Interviewer: The target is a YciI family protein from Halocynthiibacter, with this sequence: MPRFILAYIPGNAPQPSPDEGAAHRKRYESWIKDNGDAILEPANPFGPSQNISTEGSGESKILKGMMGYTLIEAADMDAATAIAKSCPFLEMGTIDVAPLMSM

The starting nanobody, numbered sequentially along its chain, is: DVQLVESGGGSVQAGGSLRLSCAASGKTRLINALGWFRQAPGKEREGVAAGSTRSGSTYYADSVKGRFTVSLDNAENTVYLQMNSLKPEDTALYYCAAKLFFFGSPLDPDDYAYWGQGTQVTVSS

A model of the two together, with the target as the first chain:
Amino acid sequence: MPRFILAYIPGNAPQPSPDEGAAHRKRYESWIKDNGDAILEPANPFGPSQNISTEGSGESKILKGMMGYTLIEAADMDAATAIAKSCPFLEMGTIDVAPLMSM
Amino acid sequence: DVQLVESGGGSVQAGGSLRLSCAASGKTRLINALGWFRQAPGKEREGVAAGSTRSGSTYYADSVKGRFTVSLDNAENTVYLQMNSLKPEDTALYYCAAKLFFFGSPLDPDDYAYWGQGTQVTVSS
């Protein structure tokens, strides 16, 4: 079954109250449980990222601001985006969805 | 669906040591962290120690730093708690718990999705 990466990009949403934050985290827990058969690697957070070129190290270009990713299995892009559309992370950012190509 | 089974609890004298184990089974690939919590009679459940199954990072309550060590065996999906220099105030029901996502706190029980039944630790003076 094809694999897809869901990369988490935080937005500019206001910080929730403690009760809203706790409720939001419970929705994440439910989303993981509901999609447990599809999830190959649940959330993997990124540490600090860098851009490396022949000129040396610089500020990250693509991964800058990304929080991490989830790796899933899905039949196609439509199925993968359906899983991403149900993800509570969309309340505080966006998700890039990309297939991992097989050789 | 994750199941957690604790073992290794018991009674010891103050200054003694115990080693707790917690084996996870089921959909263990969903686990982000495994943690130890405790609840003494009349007190709230509190975080003791936790380890990330992804990074191997460990976290400790201030009250146990230097005395307790958490370790993970990711191949067996097992977390251990080595408890040294035990004090009577460490007496509690100790729970293993599993956290499914990296958001939240490693020591906040409200951020943990699955819980074991607990194992009693009693430290006599």

Designer: All structures and binding outcomes here come from computed models of the complex, not from measurements.

Interviewer: The first trial changes the nanobody's CDR1: R to K at position 29 and L to Y at 30. What happens?

Designer: R29 hydrogen-bonds to the backbone of target G36 and I39, while L30 rests against I32, G36 and I39. The variant is predicted to bind far worse, with no reliable placement on the target. Lysine may bond less well, or tyrosine may be too bulky. The start remains the parent sequence.

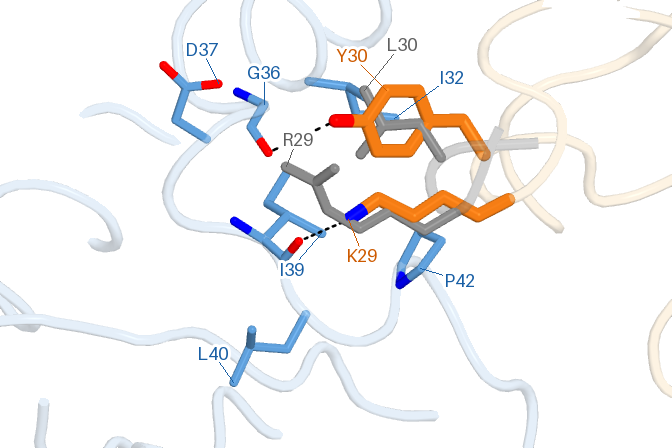
R29K and L30Y near target I32, G36 and I39, with old side chains gray, new ones orange and target residues blue. In every panel, a dashed line is a polar contact in that particular model; the text counts only contacts that most of the models share.

Interviewer: What about CDR3, with F to G at position 102 and A to Y at 113?

Designer: F102 lies against target A43 and P45, and A113 against E29. This pair falls far behind in the prediction and is dropped. Its pose is uncertain, but glycine could loosen the loop, and tyrosine could crowd the target's helix.

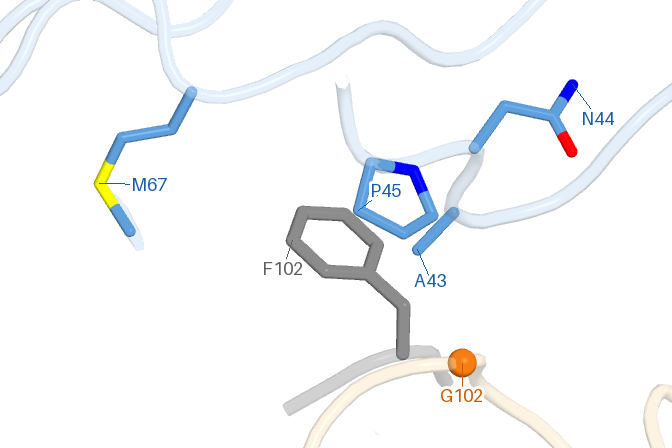
F102G beside target A43, P45 and M67.

Interviewer: And F to Y at position 102 alone?

Designer: That adds a hydroxyl to the ring touching target A43 and P45. It is predicted to bind better and joins the parent sequence. Y102 keeps P45 but leaves A43, and the nanobody's F103 loses target M67, so the contacts don't explain the gain.

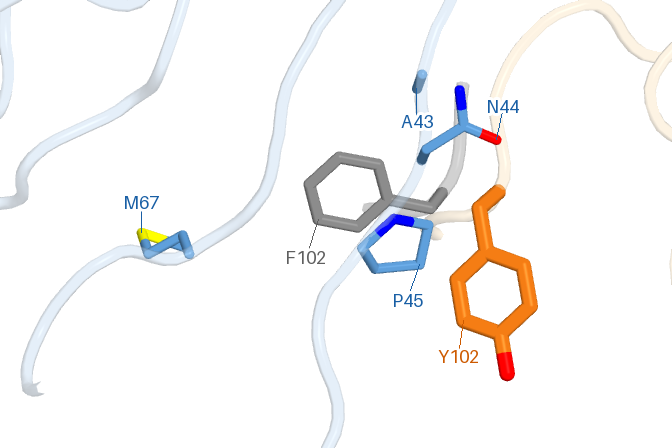
F102Y beside target A43, P45 and M67.

Interviewer: Next come R to H at position 29, F to L at 101, D to E at 111 and Y to Q at 112.

Designer: Beforehand, R29 bonds to the target backbone, F101 touches Y28, I32 and A43, D111 forms a salt bridge with R25, and Y112 only grazes K26 and E29. The combination comes out ahead in the prediction, and all four mutations are carried forward.

H29 keeps the backbone bond to target I39 and meets L40. L101 lies along R25, Y28 and E29, E111 preserves the salt bridge, and Q112 makes a backbone hydrogen bond with K26, though F103 leaves R25. The fit along the helix may improve, but no single mutation can take the credit.

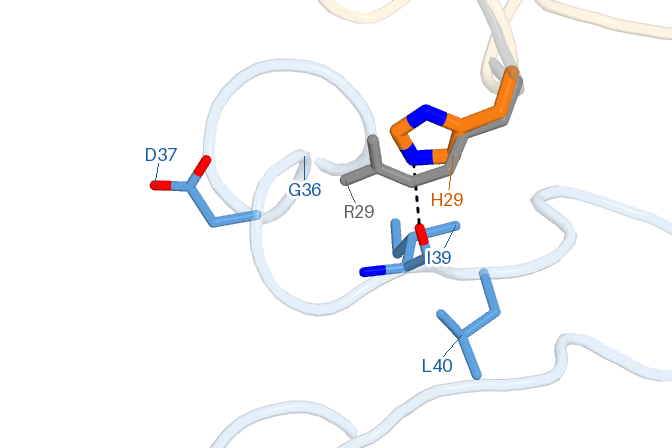
R29H near target G36, I39 and L40.

Interviewer: What does Y to A at position 102 do?

Designer: It removes the ring resting on target P45. Predicted binding is about the same, so the parent sequence keeps tyrosine. Alanine still reaches P45, although the nanobody's L101 loses target E29. Apparently a large side chain is unnecessary here.

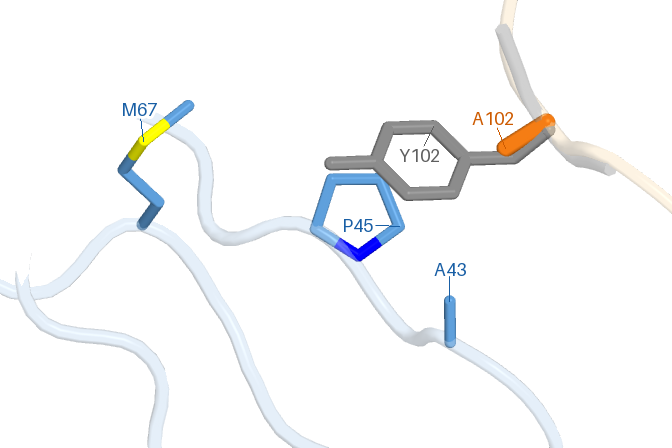
Y102A beside target A43 and P45.

Interviewer: How about L to W at position 100?

Designer: L100 sits against I32 and K33 on the target's helix. With tryptophan, the nanobody is predicted to bind far worse, and the mutation is discarded. No dependable pose emerges. The broad, rigid indole probably cannot fit where leucine does.

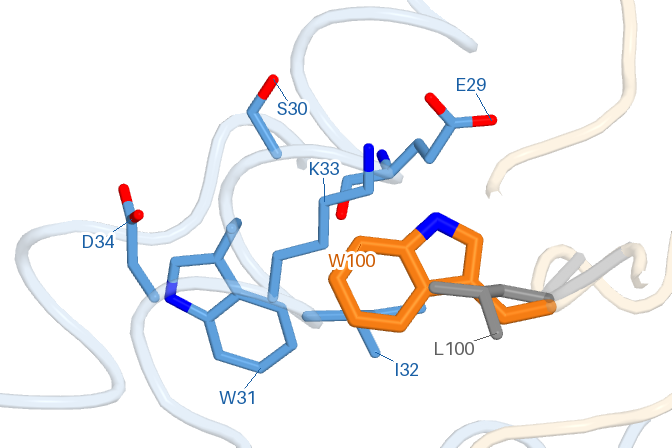
L100W overlaid on the earlier design's pose, near target I32 and K33.

Interviewer: Now take H to Q at position 29, L to F at 30, D to S at 110 and Y to N at 114.

Designer: In the parent sequence, H29 engages target I39 and L40, and L30 touches I32, I39 and P42. D110 has a backbone hydrogen bond with K26, and Y114 leans on K33. The prediction puts this variant far behind, without a trustworthy pose, so nothing is kept. Both loops change together, which hides the cause.

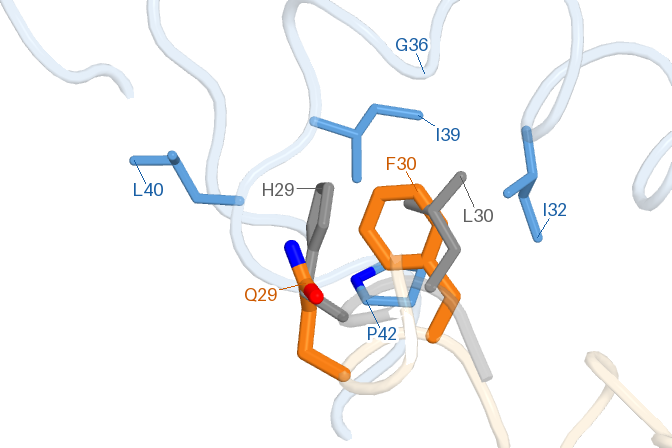
H29Q and L30F near target I32, I39, L40 and P42.

Interviewer: The next trial has L to T at position 101, D to Y at 110, A to T at 113 and Y to L at 114.

Designer: These all face the target's helix. L101 touches R25, Y28 and E29, D110 bonds to K26, and Y114 meets K33. A113 touches E29 and has a backbone hydrogen bond with K33. Predicted binding is much worse, and the parent sequence stands. The model finds no convincing arrangement, perhaps because so much of the helix-facing surface changes shape.

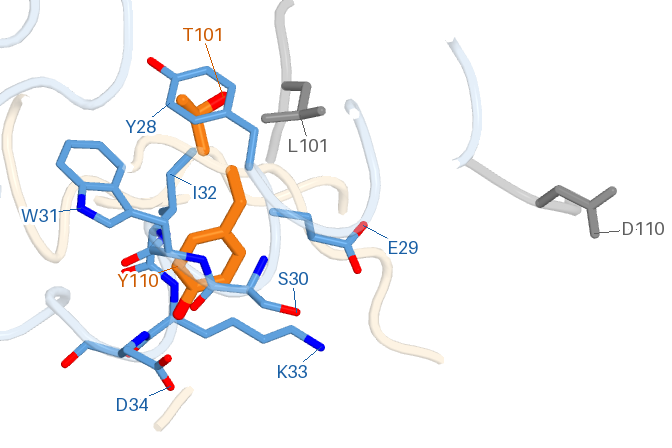
L101T and D110Y overlaid on the earlier design's pose, near target Y28, E29 and K33.

Interviewer: What if L goes to Y at position 30, and A to Y at 113?

Designer: L30 nestles among target I32, I39 and P42, and A113 lies close to E29 and K33. The variant comes out far behind in the prediction and is set aside, its placement unresolved. Each tyrosine has appeared in an earlier large loss, which suggests crowding, though neither is tested alone.

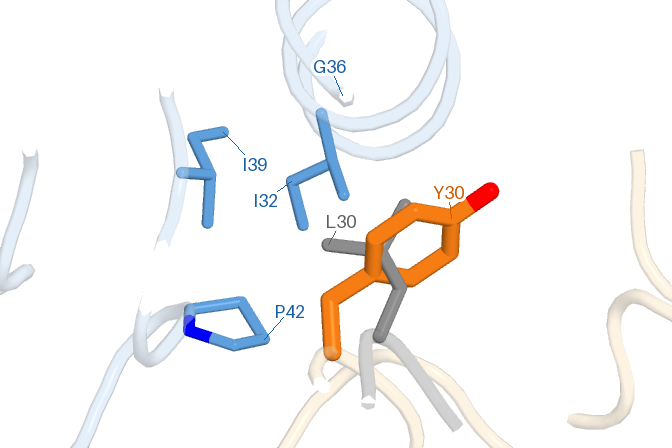
L30Y among target I32, I39 and P42.

Interviewer: Then there are K to R at position 27, L to F at 100, Y to N at 102 and D to E at 110.

Designer: K27 touches target G36 and forms a salt bridge with D37. L100 meets I32 and K33, Y102 meets P45, and D110 bonds to K26. Together the mutations are predicted to bind far worse, and none is kept. Yet each new residue retains those partners, while L101 loses target E29 and F103 regains R25. That leaves the drop unexplained, although tryptophan's result makes the ring at 100 a suspect.

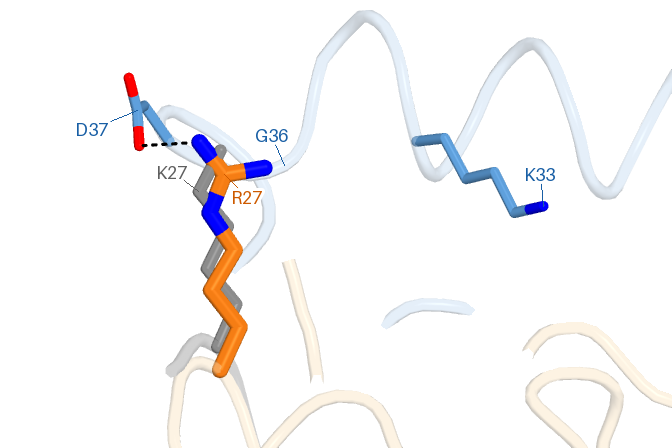
K27R near target G36 and D37.

Interviewer: What happens with only L to F at position 30?

Designer: A ring replaces the leucine touching target I32, I39 and P42. It lands far behind in the prediction, so leucine stays. F30 keeps those partners and adds G36, and F103 reaches target P45. However, H29 loses both its bond to I39 and its contact with L40, and L100 loses I32. The ring seems to make room for itself by displacing its neighbours.

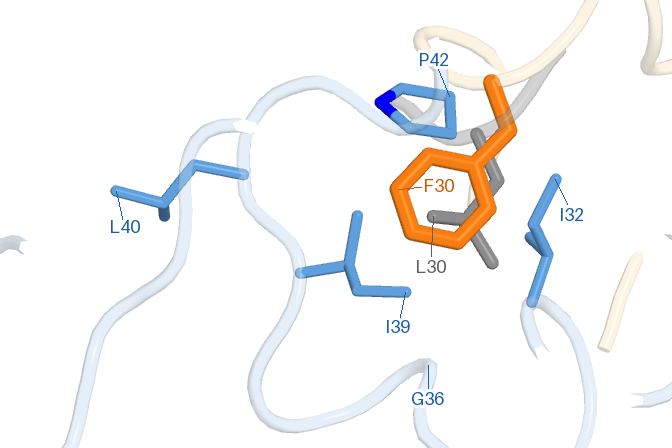
L30F among target I32, G36, I39, L40 and P42.

Interviewer: And L to P at position 30, with E to D at 111?

Designer: L30 occupies that same hydrophobic patch, and E111 pairs with target R25. The pair is predicted to bind much worse and is dropped, with no credible pose. Aspartate made this salt bridge in the starting design, so proline is the likelier cause. It has less reach than leucine and constrains the backbone.

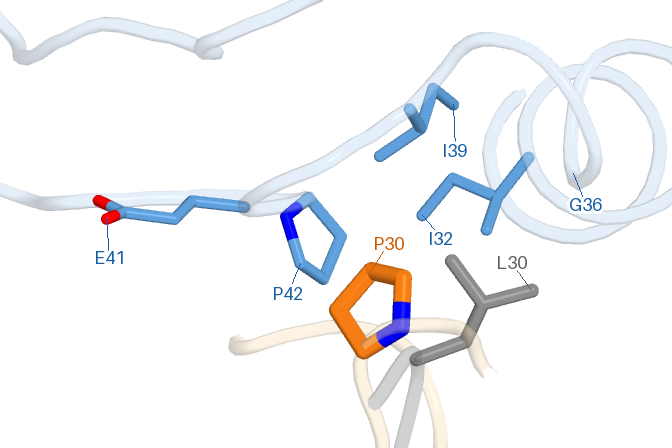
L30P overlaid on the earlier design's pose, near target I32, I39 and P42.

Interviewer: What about K to Y at position 27 and L to N at 101?

Designer: K27 supplies the positive charge opposite target D37, and L101 covers R25, Y28 and E29. This comes out behind in the prediction, and the parent sequence is unchanged. Y27 still touches G36, but its salt bridge becomes a hydrogen bond. N101 touches R25 and bonds to its backbone, yet leaves Y28 and E29, the latter now met by L100. The new polar bonds probably don't repay the lost charge pairing and hydrophobic contact.

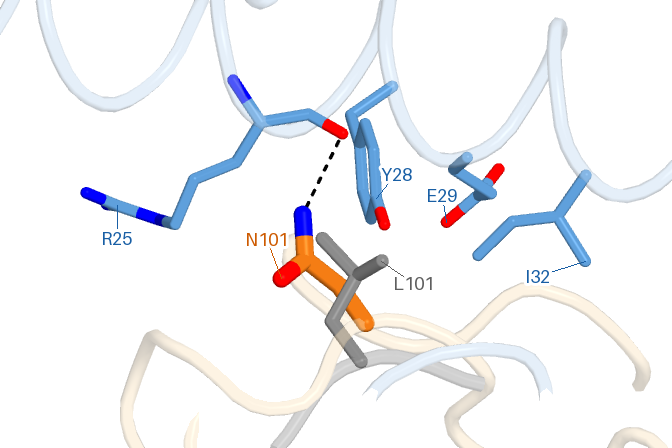
L101N near target R25, Y28 and E29.

Interviewer: Next are Y to P at position 102 and S to P at 105.

Designer: Y102 touches target P45, while S105 has no consistent partner. The variant is predicted to bind better and becomes the parent sequence. P102 reaches both A43 and P45, and P105 just brushes R25. Between them, F103 now settles against target R25 and Y28, though L101 loses E29. The prolines may stiffen CDR3 in a shape that presents F103 well, but their contributions can't be separated.

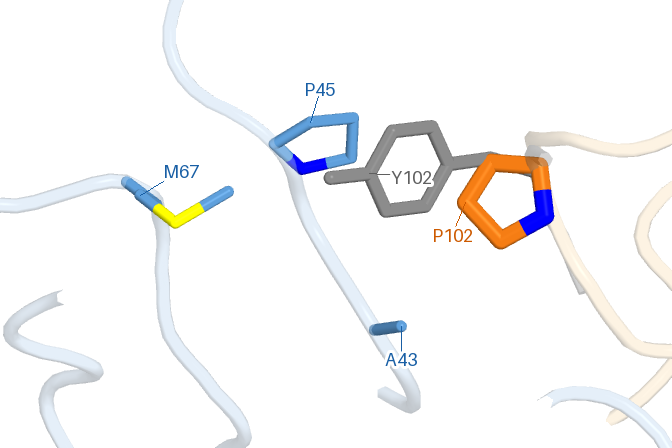
Y102P beside target A43 and P45.

Interviewer: How do F to W at position 103 and G to L at 104 fare?

Designer: F103 lies against target R25 and Y28, and G104 only skims R25. The prediction places the variant far behind, and it is discarded. W103 touches Y28 and A43, while L104 takes up contact with R25. Meanwhile L101 and E111 lose their packing against R25, and Q112 loses its bond to K26. The added bulk plausibly pries the loop away from the helix.

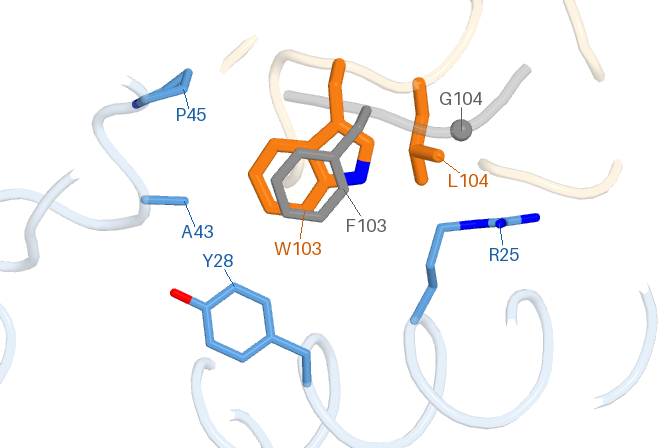
F103W and G104L near target R25, Y28 and A43.

Interviewer: Consider L to K at position 101, F to G at 103, E to Q at 111 and Y to V at 114.

Designer: L101 and F103 both cover target R25 and Y28, E111 balances R25's charge, and Y114 touches K33. Predicted binding is far worse, so none of this carries forward. The pose is unreliable, but the chemistry suggests a reason: two aromatic rings and an acid disappear, while a positive charge arrives near the positive R25.

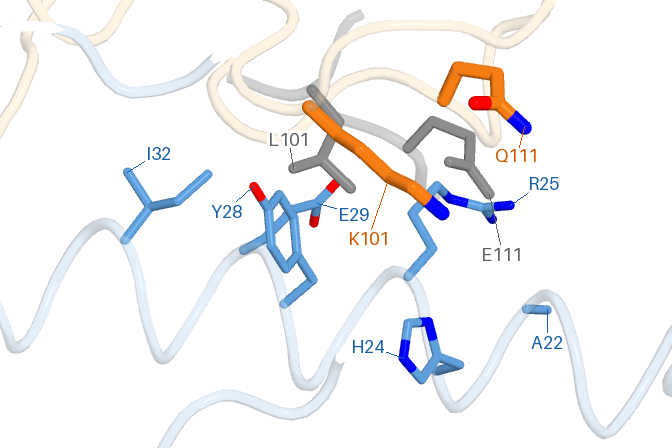
L101K and E111Q near target R25, Y28 and E29.

Interviewer: What about F to I at position 103, G to S at 104, P to G at 105 and A to S at 113?

Designer: F103 contacts target R25 and Y28, G104 and P105 graze R25, and A113 meets E29 and K33. This set also comes out far behind in the prediction and is dropped. S113 adds a hydrogen bond to E29, and L30 gains G36 and P42. But I103 loses Y28, S104 still only grazes R25, G105 drifts clear, and Q112 loses its bond to K26. Losing the ring and the loop's stiffness may outweigh those gains.

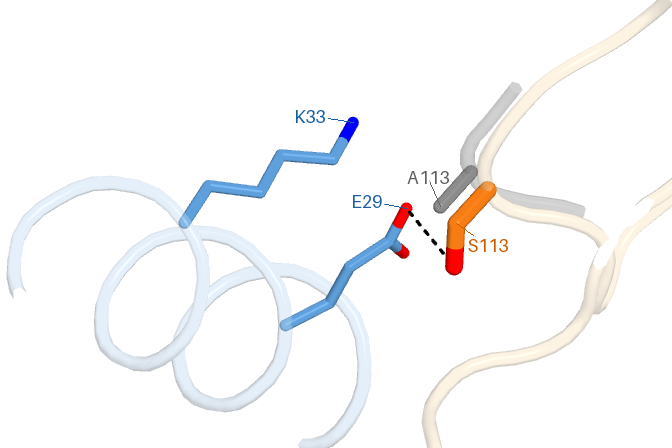
A113S beside target E29 and K33.

Interviewer: And L to Y at position 100, with P to W at 105?

Designer: L100 rests on target I32 and K33, and P105 lightly touches R25. The variant is predicted to bind far worse, leaving the parent sequence in place. Y100 keeps both partners, W105 finds no stable one, and L30 gains target P42. The contacts say little about why, but every variant with a ring at 100 does badly, and removing the proline may also relax the loop.

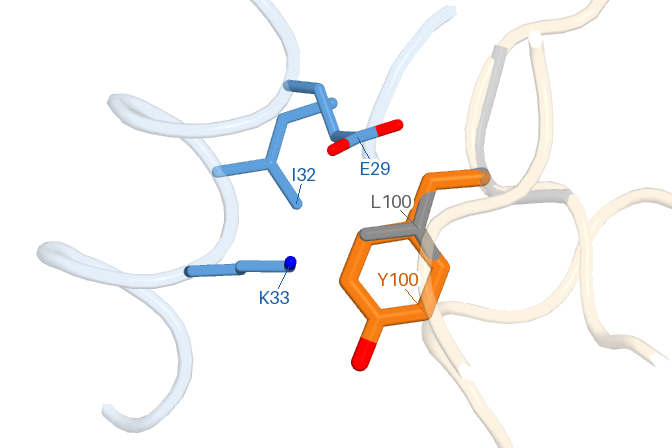
L100Y near target I32 and K33.

Interviewer: Which design is best overall?

Designer: The one with both prolines, which is predicted to bind far better than the start and has a confidently modelled interface. It carries H29, L101, P102, P105, E111 and Q112: DVQLVESGGGSVQAGGSLRLSCAASGKTHLINALGWFRQAPGKEREGVAAGSTRSGSTYYADSVKGRFTVSLDNAENTVYLQMNSLKPEDTALYYCAAKLLPFGPPLDPDEQAYWGQGTQVTVSS

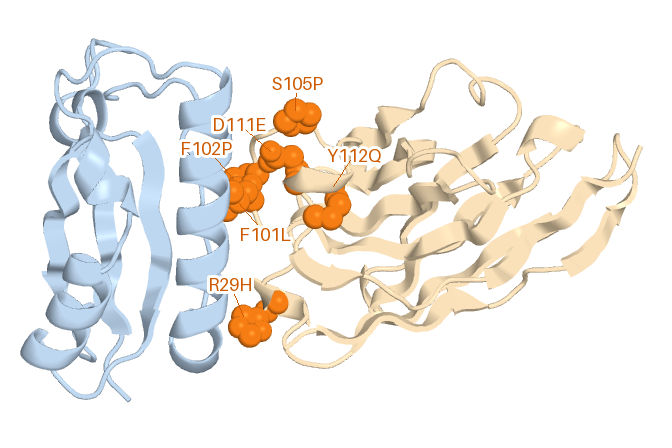
The whole final complex, with the target pale blue, the nanobody pale orange and side chains that differ from the start as orange spheres.

Interviewer: So what does this target want from a binder?

Designer: The predictions favor a close fit along its helix from R25 to D37 and the loop that follows. Leucines suit nanobody positions 30 and 100, on either side of target I32, and these have the clearest evidence from single mutations. L101 and aromatic F103 cover target R25 and Y28. Position 102 needs no large ring to reach P45, and prolines there and at 105 are favored as a pair.

Around that core, the best model has positive K27 opposite target D37, acidic E111 opposite R25, and H29 bonding to the backbone of I39. D110 and Q112 make backbone hydrogen bonds with target K26, while small A113 fits against E29 and Y114 lies on K33. These preferences are less certain, since they come from combined mutations.

The predictions argue against aromatic rings at 30 or 100 and, more tentatively, against extra bulk at 103, 104 or 113 and polar residues at 101. They also warn against gaining a contact at the expense of those its neighbours already make.